Shaping a nanobody against a Mucilaginibacter sigma-70 region 2 protein

The target is an RNA polymerase sigma-70 region 2 domain-containing protein from Mucilaginibacter: MASILLSNDNLLKAIRAKSRVGAEALYDQYAKVLSLAIFRIVRDRELTDTLLEETFHQIWDDAVQYNEHETPLLAWMLGIAKNLALQQTTVIKTETTESVILEFKLA

The starting binder is a nanobody, numbered sequentially rather than by an antibody scheme: QLQLVESGGGLVQAGGSMRLSCAASGFSLSVVIGWHRQAPGKQRELVAKIGFGSANYDDSVKGRFTISRDNTKNTVYLQMNSLKVEDTAVYYCAASQFGRGAFSEYWGQGTQVTVSS

The site is helical, with exposed hydrophobic side chains among acidic ones. The binder's CDR1 loop meets target E53, CDR2 lies around target L47, T50 and E54, and CDR3 covers the rings of target F56, H57 and W60. Every structure and outcome here is a computed prediction, with no affinity measurement behind it. Each design makes substitutions in the incumbent, the best binder so far.

Should S30K+F52N+R100Y go into affinity maturation? No; it is predicted to undermine binding severely. Binder S30 hydrogen-bonds to target E53, F52 rests against target L47, T50, L51 and Q88, and R100 grazes target Y27. The variant cannot be placed reliably. Losing the phenyl ring beside two leucines is a plausible cause, though no substitution is isolated.

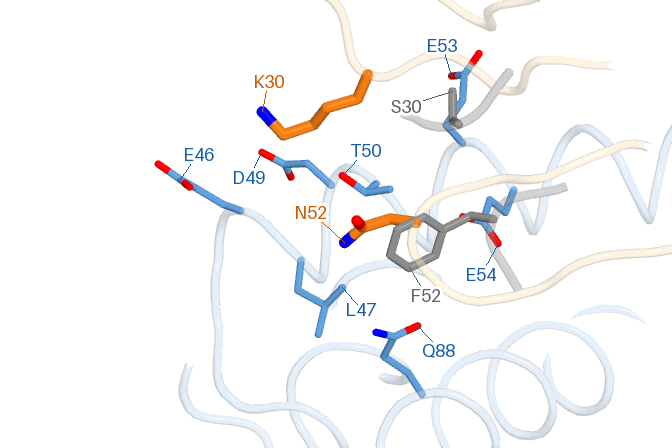
F52N and S30K near target L47, T50 and E53, with old side chains gray, new ones orange and target residues blue. Only one of the repeated predictions is pictured each time, with dashes for its possible hydrogen bonds; the text goes by what most predictions agree on, which may be fewer bonds.

Is the interaction likely to be reinforced by V32I+S54R+F98M? No, it is predicted to be greatly weakened. Binder V32 touches target H57, S54 skims target E54, and F98 nestles among target A23, L26, F56, H57 and W60. No trustworthy complex emerges, perhaps because flexible methionine is a poor substitute for a flat ring among aromatic neighbors.

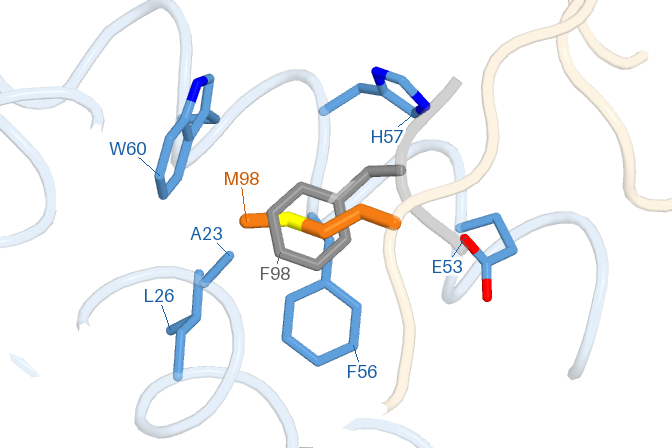
F98M among target A23, L26, F56, H57 and W60.

Which binds more tightly, the G99V variant or the incumbent? The incumbent, by prediction. In CDR3, glycine brushes target E53, whereas valine finds no lasting partner. Binder F52 and F98 gain some packing, but G53 loses its backbone hydrogen bond to target E54 and S96 lets go of target H57. Stiffening the loop may displace its neighbors.

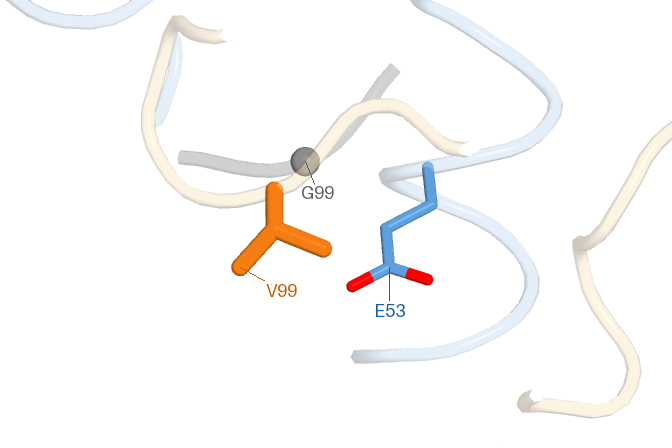
G99V beside target E53.

Would you expect K49N+S54K to keep, gain or lose binding? It is expected to lose binding. Binder K49, in CDR2, forms a salt bridge with target D61 that short, neutral asparagine cannot replace. The new lysine at 54 merely trades a glancing contact with target E54 for one with Q58. Binder G101 also loses its backbone hydrogen bond to target E24.

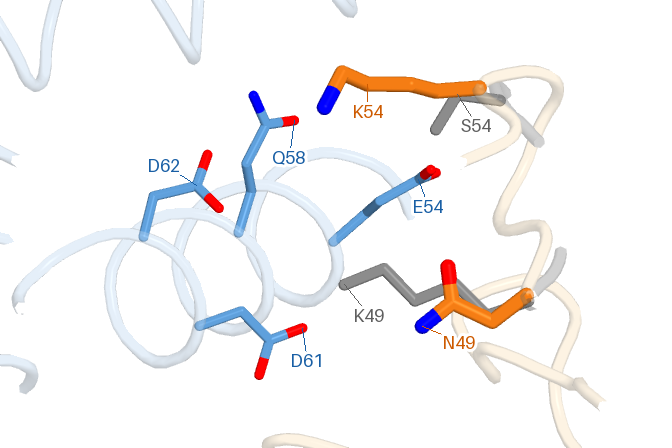
K49N and S54K with target E54, Q58 and D61.

How would you rate V32I+G53V+G99V: helps, hurts or neutral? It helps predicted binding and becomes the incumbent. Binder I32 reaches target E54 as well as H57. V53 keeps glycine's backbone bond to target E54 and adds packing against target L84, Q87 and Q88, while binder S54 gains hydrogen bonds to target E54. Some packing on target L26, L51 and H57 is lost elsewhere. Since V99 has no steady contact and hurts alone, the other substitutions probably supply the gain by filling space.

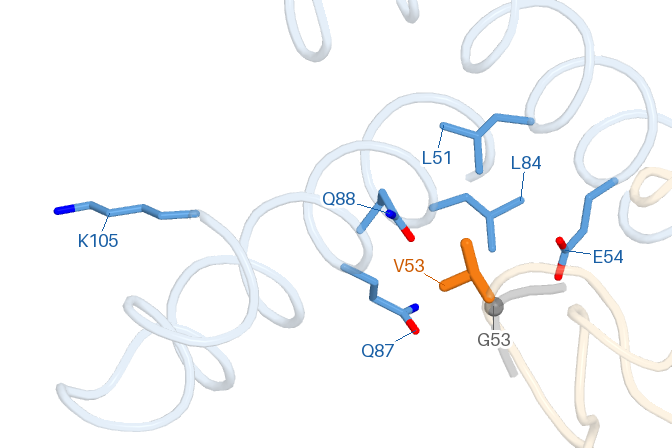
G53V with target E54, L84, Q87 and Q88.

Up, down or flat: where does binding go after F98Y+R100T? Down, in the prediction. Tyrosine at 98 hydrogen-bonds to the backbone of target A23 and Y27, but gives up phenylalanine's packing and backbone bond with target E53. Threonine at 100 leans on target Y27, as arginine does. New hydrogen bonds need not repay the cost of burying a polar group.

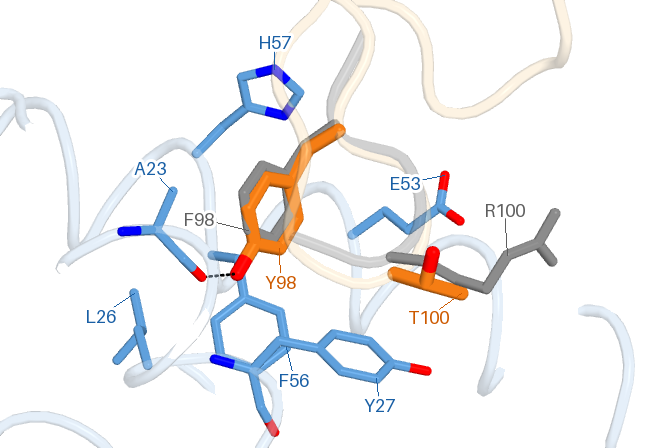
F98Y and R100T near target A23, Y27, E53 and F56.

Does S30F+F52L+S96V deserve a place in affinity maturation? No; predicted binding falls sharply, with no dependable pose. Binder S30 and S96 lose the hydroxyls that bond to target E53 and H57 respectively, and leucine offers target L47, T50 and Q88 less surface than F52 does. Any of these could matter.

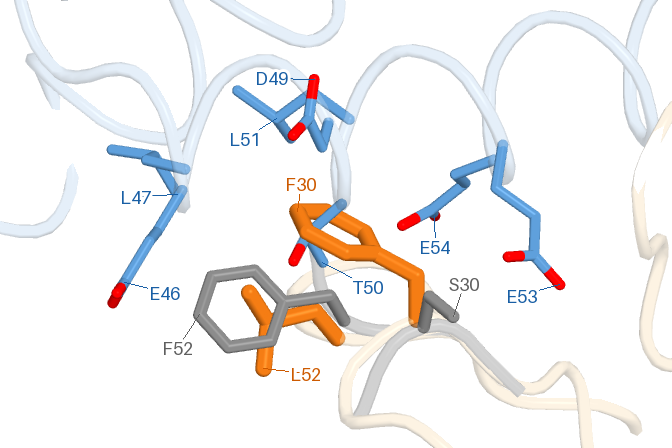
S30F and F52L laid onto the earlier pose, near target L47, T50 and E53.

Is G51N+S96M+G101D likely to strengthen the interaction? No, a large loss is predicted, and the binder's placement becomes uncertain. Methionine removes the S96 hydroxyl that bonds to target H57. Binder G51 and G101 lie close to target E54 and E24 respectively, where side chains may crowd the interface and aspartate may meet charge repulsion.

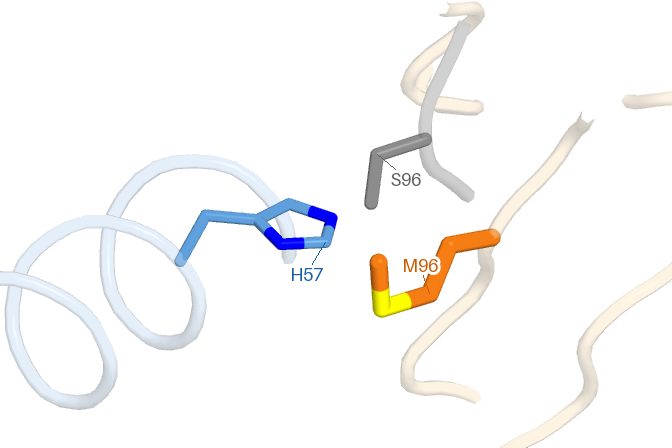
S96M beside target H57.

Between F52T+F98W and the incumbent, which holds the target more tightly? The incumbent, by a wide computed margin. Threonine shrinks the side chain covering target L47, T50 and Q88, while tryptophan enlarges the one against target A23, Y27, E53 and F56. Without a credible pose, underfilling and overfilling both remain guesses.

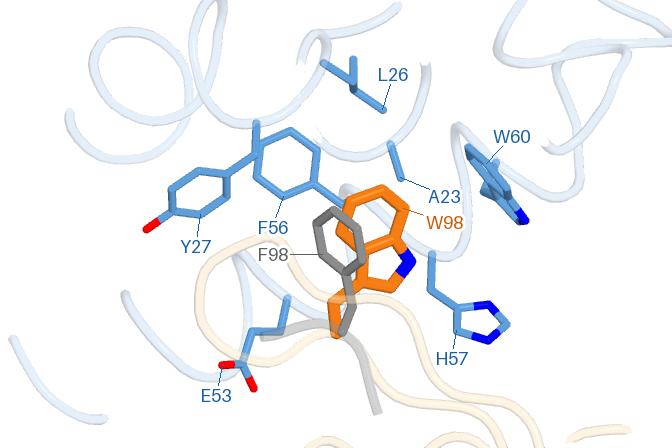
F98W among target A23, Y27, F56 and W60.

Can you tell me whether I32L+G101L+F103I keeps, gains or loses binding? It is predicted to lose a great deal. Binder I32 fits against target E54 and H57, G101 skirts target E24 and its neighbors, and F103 lies on target A23, H57 and W60. The variant has no reliable placement, which suggests that hydrophobic side chains also need suitable shapes.

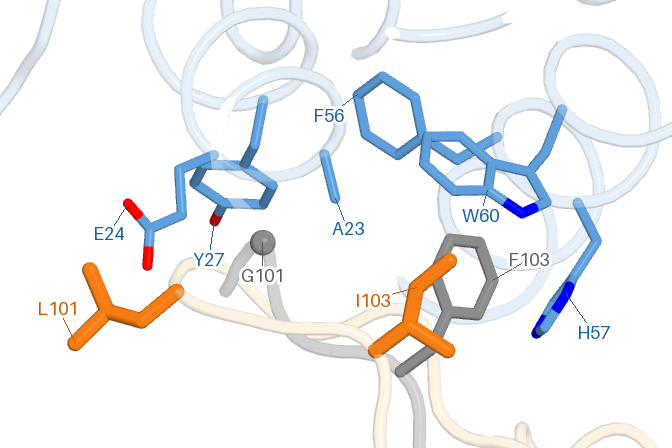
F103I and G101L near target A23, E24, H57 and W60.

Does S96T+F98K help, hurt or do nothing? It hurts predicted binding badly, leaving no convincing complex. Threonine keeps a hydroxyl but adds a methyl where S96 bonds to target H57. Lysine brings a charge to where F98 packs against target A23, Y27 and F56, probably the harsher change.

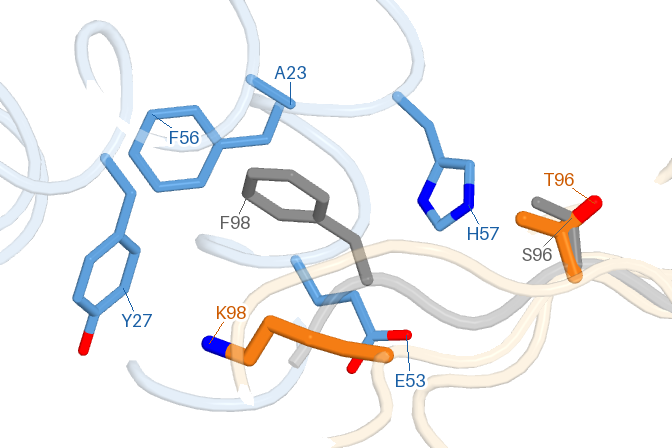
F98K and S96T laid onto the earlier pose, with target Y27, F56 and H57.

Is binding up, down or flat after E105R? Up, by prediction, and the substitution is carried forward. Neither side chain at this CDR3 position touches the target steadily, so direct contacts do not explain the result. Elsewhere, binder S96 gains packing on target H57, F98 shifts from target Y27 and E53 toward L26 and W60, and F103 leaves target A23. Reversing a negative charge may suit this acidic site, or may reshape the loop.

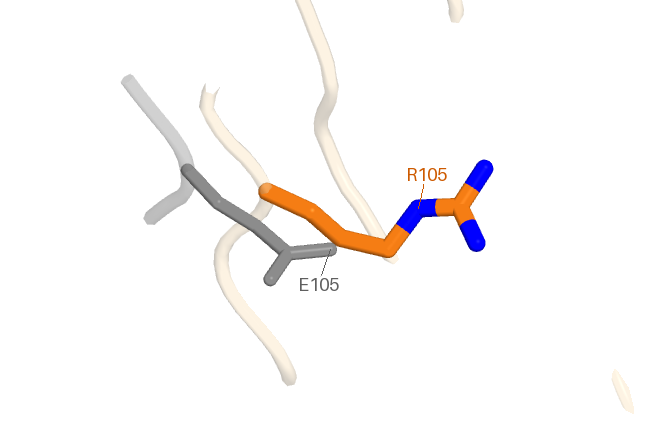
E105R, with no target residue close enough to draw.

Should L29A+A102V be taken into affinity maturation? Yes; it is predicted to boost binding and joins the incumbent. Alanine at 29, in CDR1, grazes target T50 just as leucine does, and position 102, in CDR3, has no steady partner before or after. The contacts leave this gain unexplained.

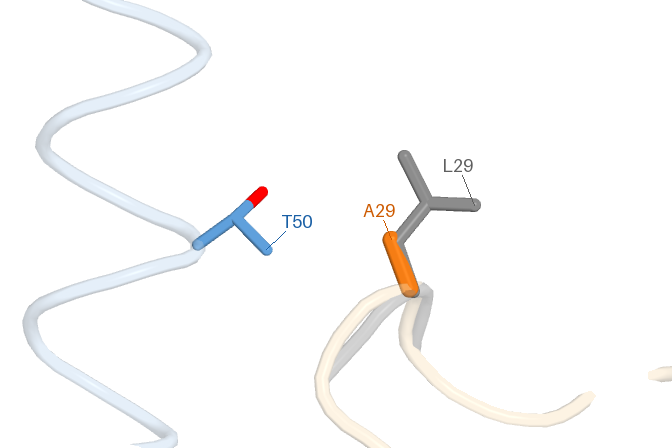
L29A beside target T50.

Might F98S+G101K reinforce the interaction? No, it is expected to undermine it heavily. Serine cannot fill the space F98 occupies among target A23, L26, F56, H57 and W60. Lysine could complement target E24 in charge, but may disturb glycine's backbone bond to that residue. No pose is certain enough to check.

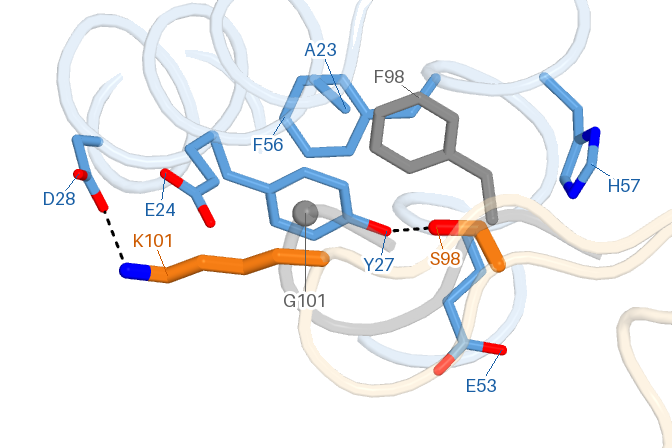
F98S and G101K near target A23, E24, F56 and H57.

Set S96R beside the incumbent: which binds more tightly? The incumbent is predicted to, by far. Arginine exchanges serine's hydrogen bond and packing with target H57 for a salt bridge to target E53. The binder shifts, breaking the contacts of S28 with target E53, I32 with target E54 and F52 with target Q88. Arginine seems too large for the original fit.

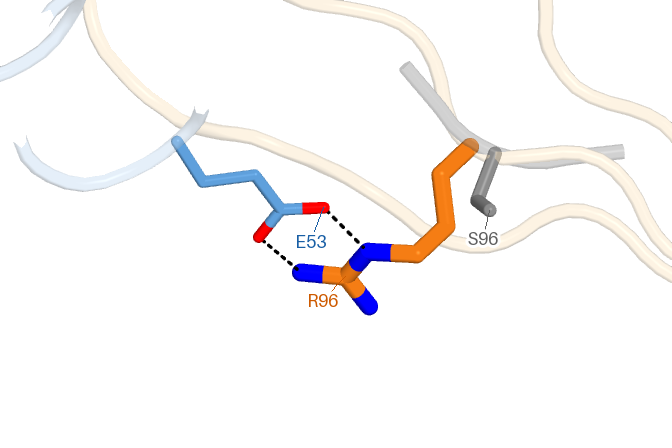
S96R near target E53, with the old binder laid onto the new pose.

Do you expect V53N to keep, gain or lose binding? The prediction is a loss. Asparagine hydrogen-bonds to the backbone of target L84 but surrenders valine's packing on target L51, L84, Q87 and Q88. The backbone bonds from binder positions 52, 53 and 54 to target E54 vanish too, as does I32's packing there. Valine's nonpolar fit apparently holds CDR2 in place.

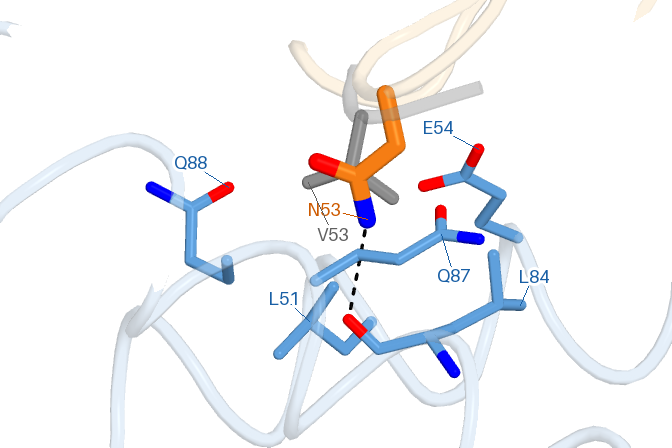
V53N among target L51, E54, L84, Q87 and Q88.

Is F52L+G101I helpful, harmful or neutral? Very harmful to predicted binding. Leucine keeps the backbone bond to target E54 but loses phenylalanine's packing on target L47, T50, L51 and Q88, and binder V53 and S54 lose their own backbone bonds to that glutamate. Isoleucine at 101 packs against target A23, E24 and Y27 in place of glycine's backbone bond, which seems poor compensation.

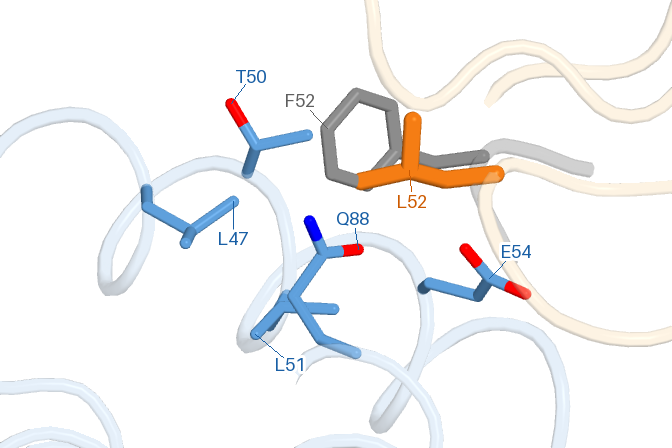
F52L with target L47, T50, L51, E54 and Q88.

After G51H+S54K+F103L, does binding rise, fall or stay flat? It falls steeply in the prediction, without a dependable pose. Histidine adds bulk beside target E54, lysine removes the serine hydroxyl bonded to it, and leucine takes away the ring against target H57 and W60. Their separate costs are unknown.

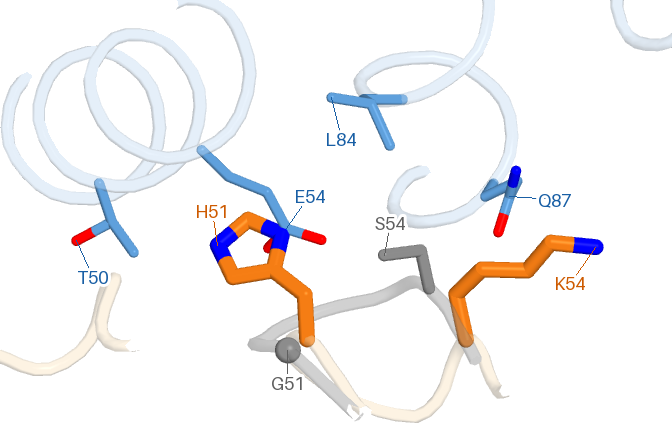
S54K and G51H laid onto the earlier pose, near target T50, E54, L84 and Q87.

Does K49N+Q97Y+F103L belong in affinity maturation? No; modelled binding suffers greatly, and the complex is uncertain. The binder gives up its salt bridge to target D61 and its ring against target H57 and W60, while tyrosine adds bulk where Q97 brushes target H57. K49N and F103L each appear in an earlier losing design, making them suspects.

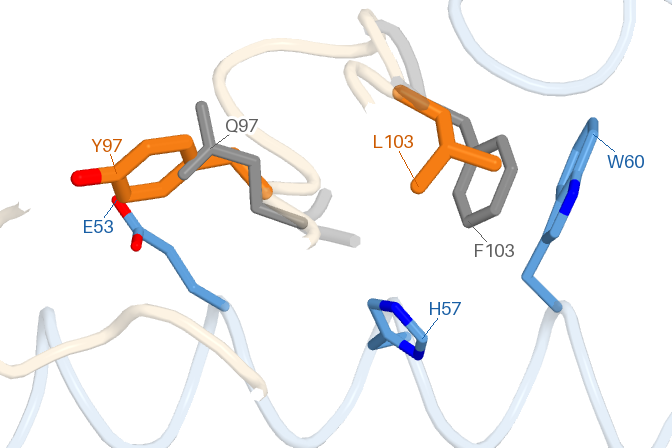
F103L and Q97Y near target E53, H57 and W60.

The best design overall carries L29A+V32I+G53V+G99V+A102V+E105R and is predicted to bind far better than the start, with a confidently modelled interface: QLQLVESGGGLVQAGGSMRLSCAASGFSASVIIGWHRQAPGKQRELVAKIGFVSANYDDSVKGRFTISRDNTKNTVYLQMNSLKVEDTAVYYCAASQFVRGVFSRYWGQGTQVTVSS

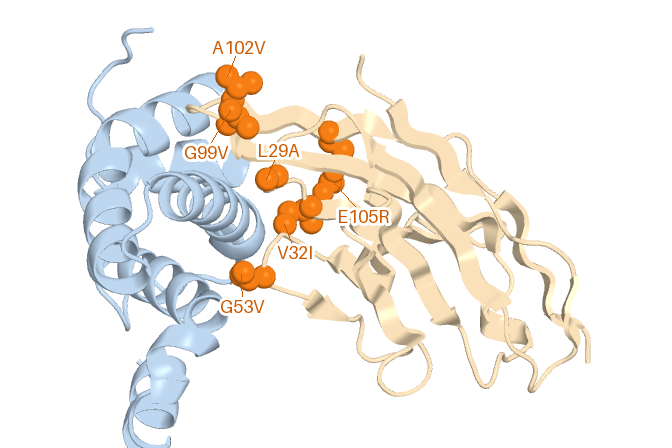
The final complex, with the target pale blue, the binder pale orange and side chains that differ from the start as orange spheres.

What does this target want from a binder? The predictions favor closely fitted nonpolar side chains on two patches. Binder F52 and V53 cover target L47, T50, L51, L84, Q87 and Q88, while binder F98 and F103 cover target A23, L26, F56, H57 and W60. Between them, binder I32 meets target E54 and H57. Every design replacing one of those phenylalanines fares worse, though always with other substitutions present.

The predictions also favor small residues for the close polar contacts: binder S28 and S30 at target E53, S54 and the CDR2 backbone at target E54, S96 at target H57, and G101 at the backbone of target E24. Positive charge suits binder position 49, opposite target D61, and position 105, outside the contact surface. The predictions argue against arginine at 96, asparagine at 53 and, less directly, side chains on the glycines at 51 and 101. Above all, they disfavor trading established packing for a new hydrogen bond or salt bridge.